# An antibody Fv against a Streptomyces phosphopantetheine-binding protein

The starting design is an antibody Fv that sits against a largely helical surface of its target, a phosphopantetheine-binding protein from Streptomyces. All structures and binding outcomes here come from computation, not measurement.

Target: MNAIQDRVTTILTSKFGVKPEELQGDVVLADLRFDSLALLELALTFSEEFDIFVAHDELSIDHTVIDTVSLVEAKGVSA

Starting design: VH: QVQLVESGGGSVQPGRSLRLSCEASGFTFSEYAMHWVRQPPGKGLEWVSSIFLKGKYKAYADSVKGRFTISRDNARNSLYLQMNSLRLEDTAFYYCAKGGLGDGFNIFGFGYWGQGTLVTVSS VL: QSVLTQPPSASGTPGQRVTISCSGSSSNIGDDGAYWYQQLPGTAPKLLIYRSTNRPSGVPDRFSGSRSGTSASLAISGLRSEDEADYYCAALDFSRFGAWVFGTGTKVTVL

Backbone model:
Amino acid sequence: MNAIQDRVTTILTSKFGVKPEELQGDVVLADLRFDSLALLELALTFSEEFDIFVAHDELSIDHTVIDTVSLVEAKGVSA
Amino acid sequence: QVQLVESGGGSVQPGRSLRLSCEASGFTFSEYAMHWVRQPPGKGLEWVSSIFLKGKYKAYADSVKGRFTISRDNARNSLYLQMNSLRLEDTAFYYCAKGGLGDGFNIFGFGYWGQGTLVTVSS
Amino acid sequence: QSVLTQPPSASGTPGQRVTISCSGSSSNIGDDGAYWYQQLPGTAPKLLIYRSTNRPSGVPDRFSGSRSGTSASLAISGLRSEDEADYYCAALDFSRFGAWVFGTGTKVTVL
């Protein structure tokens, strides 16, 4: 079980309109309809929720949801 | 219904301070970015500042950086603007604006506005 | 700080179509698009159009928006006397993380 992954999943479903069934496998943010505004909002949400700094350009629509979890973990956040 | 009520405006001399407040109701305050936008009498709209959901991220127009501080109290559904070192050019109606665009996914934007509070800076 | 450029005024008679332009850049209108606000005399602004073409619930369909490259346009069809107001475009400015920019404003007069 990965607590950071659960929190990222909750952010996506509760704030970004992602349905739970869309979160299967190595889904990329582009397939979840992310654009520049959504990436900016996600970066700010991660920064505040995890008490870290995620710049807008550290996220890409080509990232998988798992890539975003890894980004948050790399910022020093632990389960 | 979304309601935003600004207060704290008034007349002050240059160099003095004012604190504006905005009381919010009719939505989950902590789920939206909040903004201050100003309008000098008879002139256009100017973005002043924005604050994200938990109040950790803040952005300011260059004209107010270092003088104005935005803050929020999510337990009281309140947004604030501390205005220090006021100048003649800060004279304006100051509007509180709620993020979100009414379609359920966006956090930003100026979807709903209060009626404004007037700040007059004069000698 | 940057500003979006609008014509200072536009006018029409009742029933006509009026359009308002808004010029920006690739980092603002060219990315997220334009937002349009109506400000009736003595009132707060009201959102008419978001992200160039989208109309929030409750805004009449005679208000429409479009974008081409780094410019946007607001159209008012079937112009009514109550449309006499100031109109502002706005955009997120992606050259400055989290910043916004407003247009210079357009006064619409109904003749």

Numbering runs sequentially along each chain, and binder residues are marked VH or VL. CDR-H3 and CDR-L3 cover the target's leucines L37, L40 and L44. CDR-H2 wraps target E48 in backbone hydrogen bonds, while VH K54, VH K56 and VL R51 form salt bridges with target E49, D51 and D35, respectively. Each step makes swaps in the parent, the best design so far, and is judged against it.

1. Do VH F52K and VL F94V leave binding intact? No, predicted binding is severely impaired. In the parent, VH F52 rests against target L44, T45 and E48, and VL F94 against target S36, L37 and L40. The variant cannot be placed reliably, so its contacts are unknown. Losing two aromatic rings may be the cause, but their shares cannot be separated.

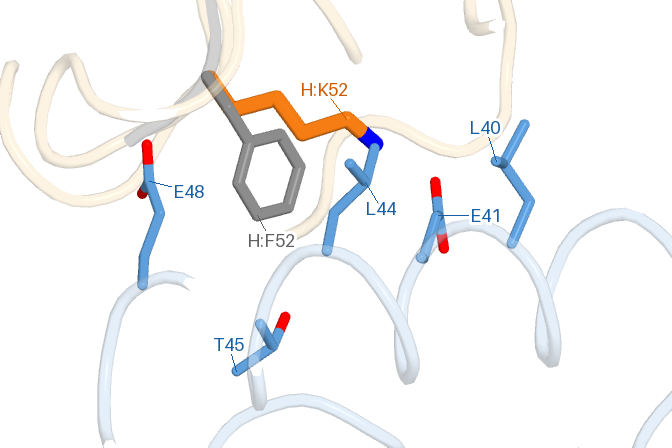
VH F52K near target L44, T45 and E48, with the variant laid onto the parent's pose (old side chain gray, new orange, target blue). Each close-up shows one of several predicted models, with close polar atoms joined by dashes; the discussion ignores those that don't recur across predictions.

2. How do VH N106S and VL G98F affect binding? Favourably: modelled binding improves, and this becomes the parent. VH N106 only grazes target L37 and E41, whereas serine hydrogen-bonds to E41 through both backbone and side chain. VL G98 hardly reaches target L40, while phenylalanine lies against L40 and L44. VH I107 also gains all three target leucines as VH F108 gives up L40 and L44. Either swap, or both, could account for the gain.

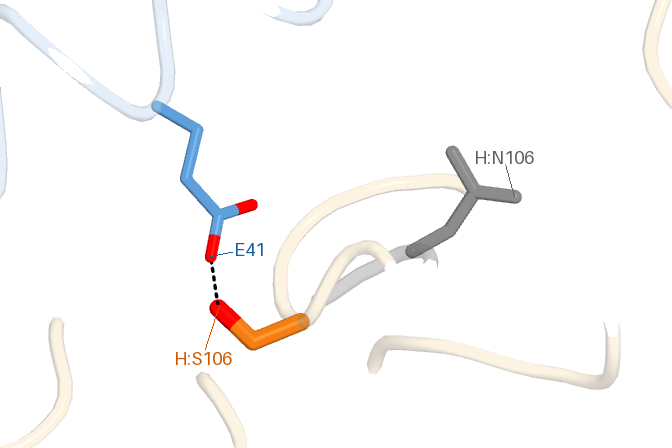
VH N106S beside target E41, with the old binder laid onto the new pose.

3. What do VH F52W and VL F94W do to complex formation? It is predicted to be strongly disfavoured. VH F52, which now spans target E41, L44, T45 and E48, keeps only L44 as tryptophan. The VL tryptophan holds target L40 and H56 but loses S36 and a backbone hydrogen bond to H56. The larger rings may fit poorly, though neither can be singled out.

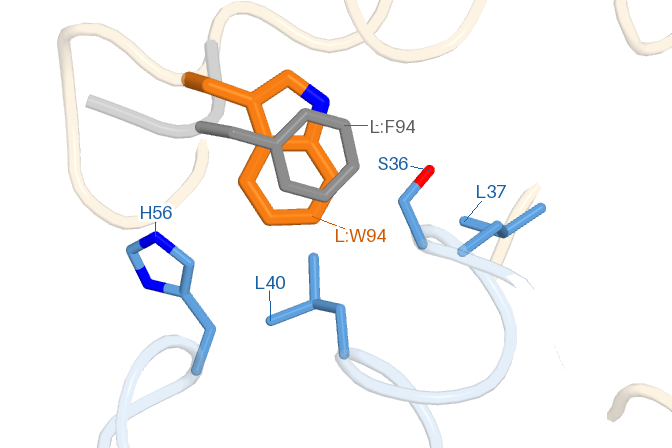
VL F94W with target S36, L37, L40 and H56.

4. Does VH F108M reduce affinity for the target? No, predicted affinity increases, and the swap is carried forward. Both side chains in this CDR-H3 position touch only target L37, so the contacts do not explain the gain. Flexible methionine may simply settle against the leucine more easily than a rigid ring.

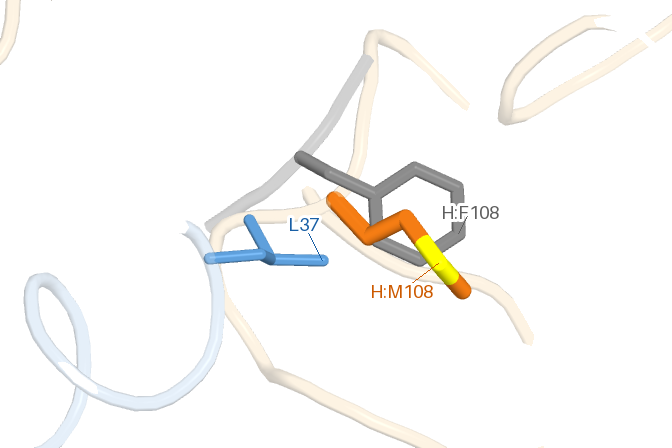
VH F108M beside target L37.

5. Does binding survive VH Y57W with VL F97H? Yes, it is predicted to be essentially untouched, and the parent stays. VH Y57 contacts target S47, E48 and F53 and hydrogen-bonds to the backbone of I52. Tryptophan instead meets L44 and bonds to E48 through its own backbone. VL F97 covers target L40, L44, F53, A55 and H56, while histidine makes no lasting contact. Both swaps may be harmless, or their effects may cancel.

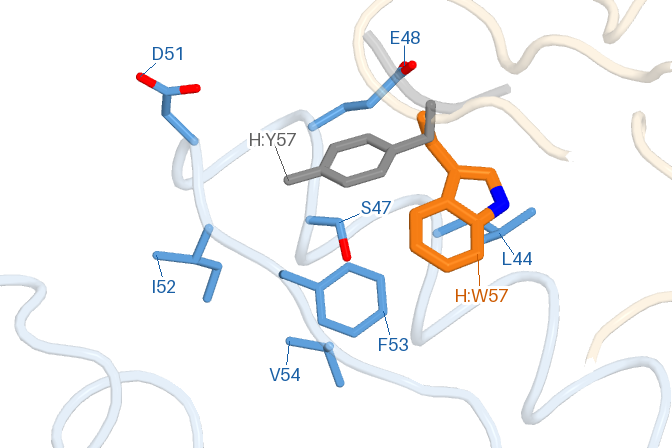
VH Y57W with target L44, S47, E48, I52 and F53.

6. How would you characterise the effect of VL D31L? Neutral: computed binding is about the same, and the swap is dropped. This CDR-L1 aspartate hydrogen-bonds to target S36, which leucine merely brushes. The bond seems to be worth little, perhaps because water can replace it.

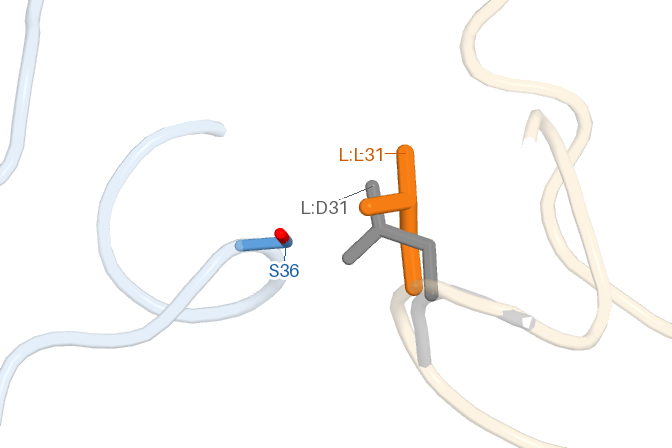
VL D31L beside target S36.

7. What would you expect of VL F97V? Complex formation is predicted to be largely unaffected, so the parent stands. Valine gives up the ring's broad contact with target L40, L44, F53 and A55 and scarcely reaches H56. Together with step 5, this suggests that a side chain can touch much of the target without being needed.

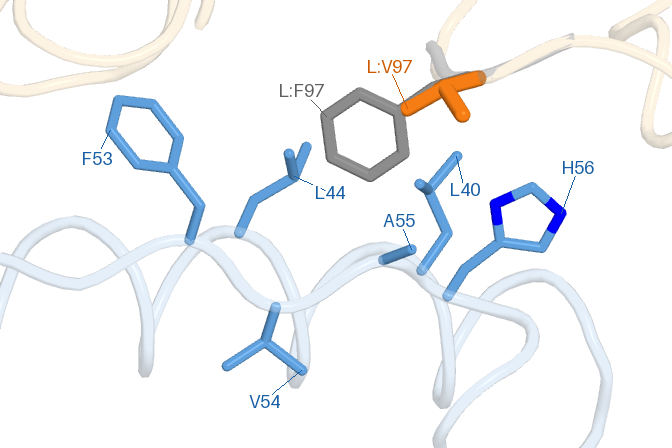
VL F97V with target L40, L44, F53, A55 and H56.

8. Does VH Y32S cost any affinity? No, predicted affinity holds steady, and the parent is retained. Neither tyrosine nor serine at this CDR-H1 position keeps in contact with the target, which probably explains the indifference.

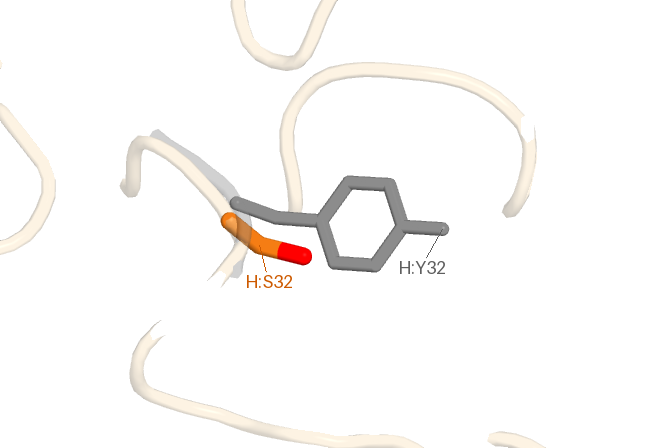
VH Y32S, with no target residue close enough to draw.

9. Does VH F52I leave binding intact? No, modelled binding is badly impaired. Isoleucine keeps target L44 but loses E41, T45 and E48. The salt bridge from VH K54 to target E49 also goes, as do hydrogen bonds from VH K56 and VL F94. Hydrophobicity alone appears insufficient here.

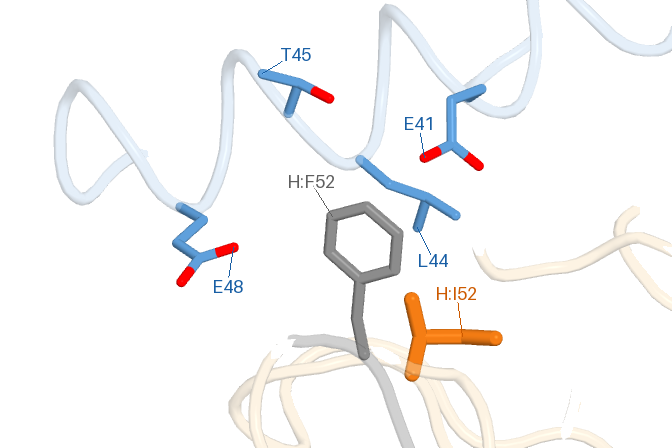
VH F52I with target E41, L44, T45 and E48.

10. What is the effect of VH F52L? Very unfavourable: predicted binding suffers heavily. Leucine reaches target L44 and E48 but misses E41 and T45, and VH K56 again loses its bond to the backbone of target E48. A branched chain seems unable to cover the helix as the flat ring does.

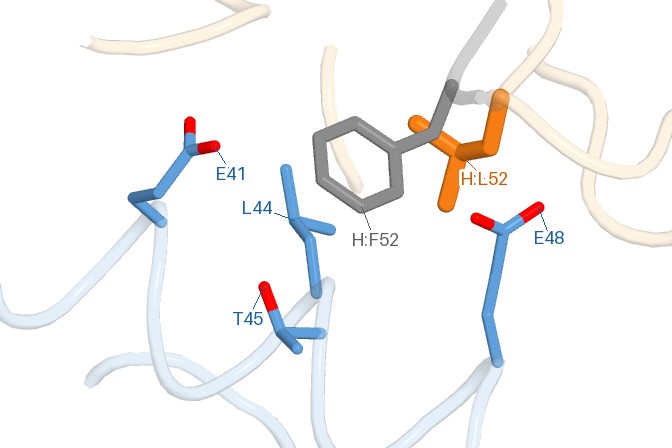
VH F52L with target E41, L44, T45 and E48.

11. What happens to complex formation with VH Y57Q? It is predicted to be favoured, and this becomes the parent. Glutamine keeps target S47 and E48, adding L44 and a backbone hydrogen bond to E48. It gives up F53 and the bond to I52, and VH K56 loses its bond to the target backbone. A slim polar chain may suit this spot, but tryptophan makes similar new contacts in step 5, so they are an incomplete explanation.

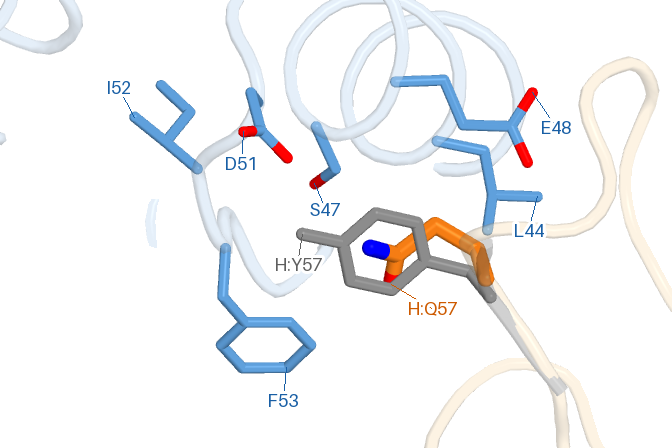
VH Y57Q with target L44, S47, E48, I52 and F53.

12. Does VH F52T reduce affinity? Yes, predicted affinity decreases. Threonine touches target L44 and E48 and hydrogen-bonds to E48, but leaves E41 and T45, while VH Q57 loses its hold on E48. The new bond apparently cannot make up for the ring.

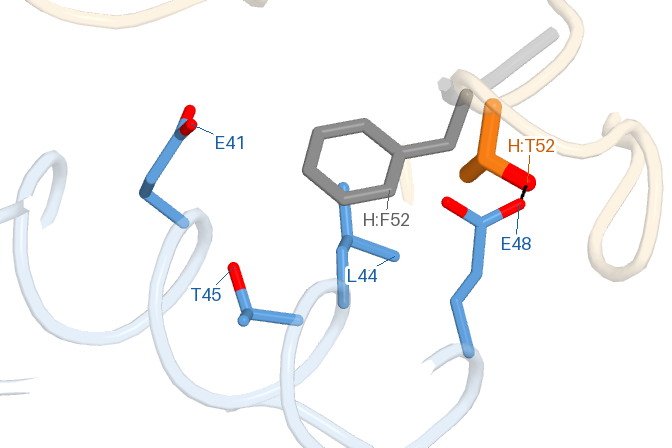
VH F52T with target E41, L44, T45 and E48.

13. Is binding preserved with VH F52R? No, computed binding falls sharply. Arginine forms salt bridges with target E41 and E48 and still touches L44, but loses T45. Although VH Q57 gains hydrogen bonds, VH K54 and G55 lose their backbone bonds to target E48, and K54 its bridge to E49. Matching the target's charge seems to come at the expense of the loop's fit.

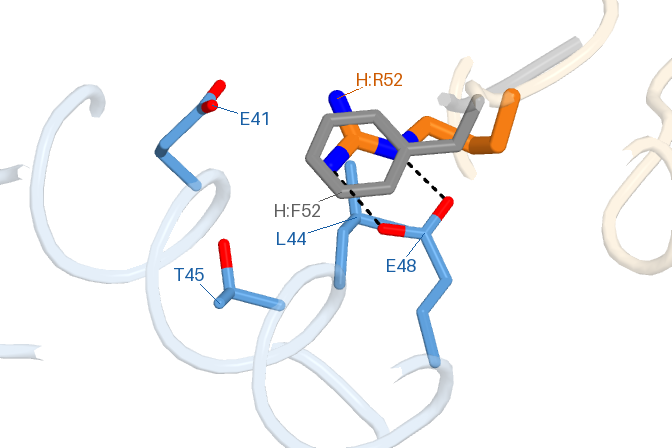
VH F52R with target E41, L44, T45 and E48.

14. How does VH F105H bear on binding? It is neutral in the prediction, and the parent stays. The CDR-H3 phenylalanine lies against target F16, L37, A38 and E41, while histidine has no stable contact. VH I107 also loses its backbone bond to target E41. The contacts do not explain why these losses cost so little.

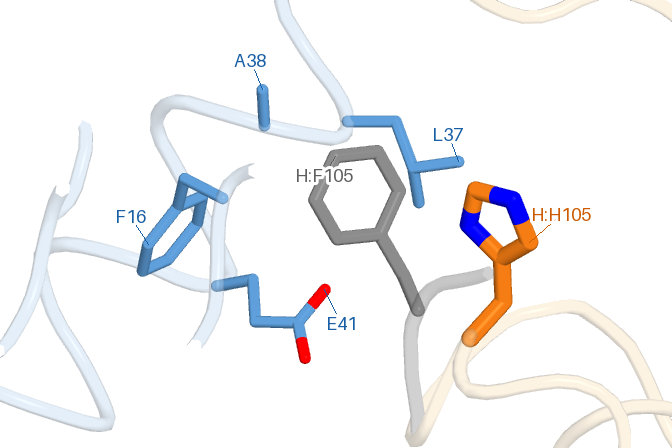
VH F105H with target F16, L37, A38 and E41.

15. How does the complex fare with VL D32F and VL F97Y? Its formation is predicted to be strongly disfavoured. VL D32 only skims target L37, whereas phenylalanine presses on S36, L37 and L40. Tyrosine at VL 97 keeps target L44 and F53 but loses L40, A55 and H56. VH F52 loses target E41, and VH F105 loses L37 and A38. Added bulk may shift the Fv, though neither swap is tested alone.

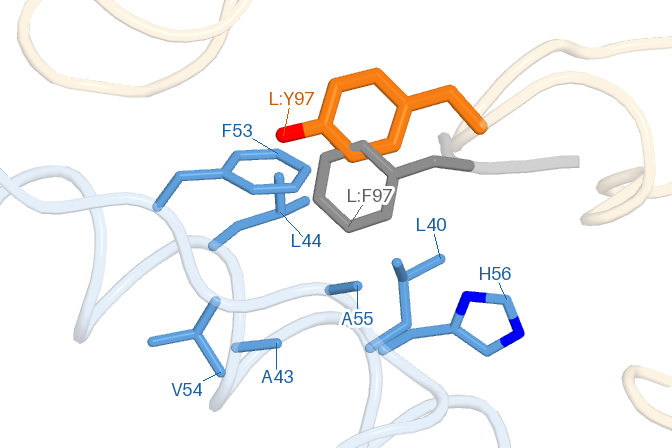
VL F97Y with target L40, L44, F53, A55 and H56.

16. Does VH F105T lower affinity? No, modelled affinity stays about level, and the swap is not kept. Threonine retains only target L37, and VH F52 and I107 each lose a contact with target E41. As with histidine, the ring appears dispensable.

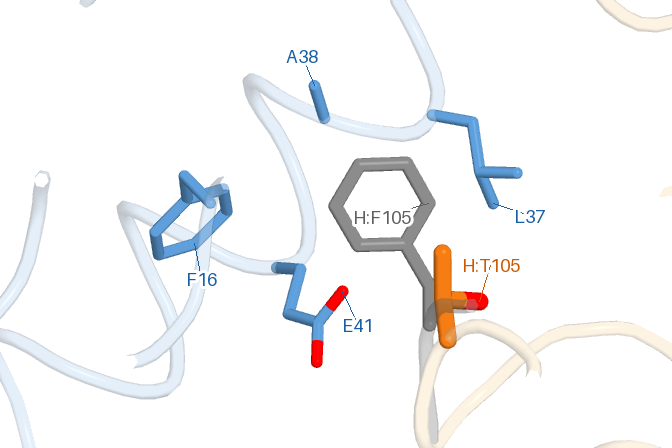
VH F105T with target F16, L37, A38 and E41.

The best design is the one from step 11, carrying VH Y57Q, N106S and F108M with VL G98F. It is predicted to bind far better than the start, with a confidently modelled interface.

Final design: VH: QVQLVESGGGSVQPGRSLRLSCEASGFTFSEYAMHWVRQPPGKGLEWVSSIFLKGKQKAYADSVKGRFTISRDNARNSLYLQMNSLRLEDTAFYYCAKGGLGDGFSIMGFGYWGQGTLVTVSS VL: QSVLTQPPSASGTPGQRVTISCSGSSSNIGDDGAYWYQQLPGTAPKLLIYRSTNRPSGVPDRFSGSRSGTSASLAISGLRSEDEADYYCAALDFSRFFAWVFGTGTKVTVL

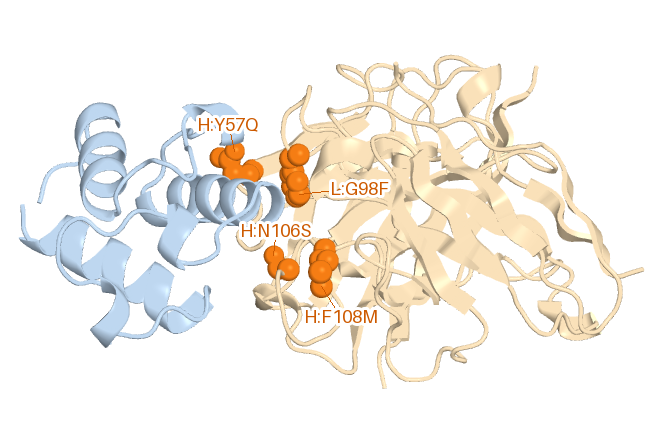
The final complex, with the target pale blue, the binder pale orange and the side chains that differ from the start as orange spheres.

What does this target want? Above all, the predictions favour phenylalanine at VH 52, lying across target E41, L44, T45 and E48. Aliphatic, small polar and charged replacements each do worse. Around it, they favour a CDR-H2 whose backbone grips target E48, with lysines facing E49 and D51 and glutamine at VH 57.

Over the target's leucines, the predictions favour hydrophobic cover from VH I107 and a flexible methionine at VH 108. Serine at VH 106, bonding to target E41, and phenylalanine at VL 98, on target L44, are supported as a pair. VL F94 is best kept, though it is never changed alone.

VH 32, VH 105, VL 31 and VL 97 tolerate smaller or chemically different side chains. The predictions weigh against paired enlargements at VH 52 and VL 94 or at VL 32 and 97, and against new salt bridges that disturb the hold of CDR-H2 on target E48.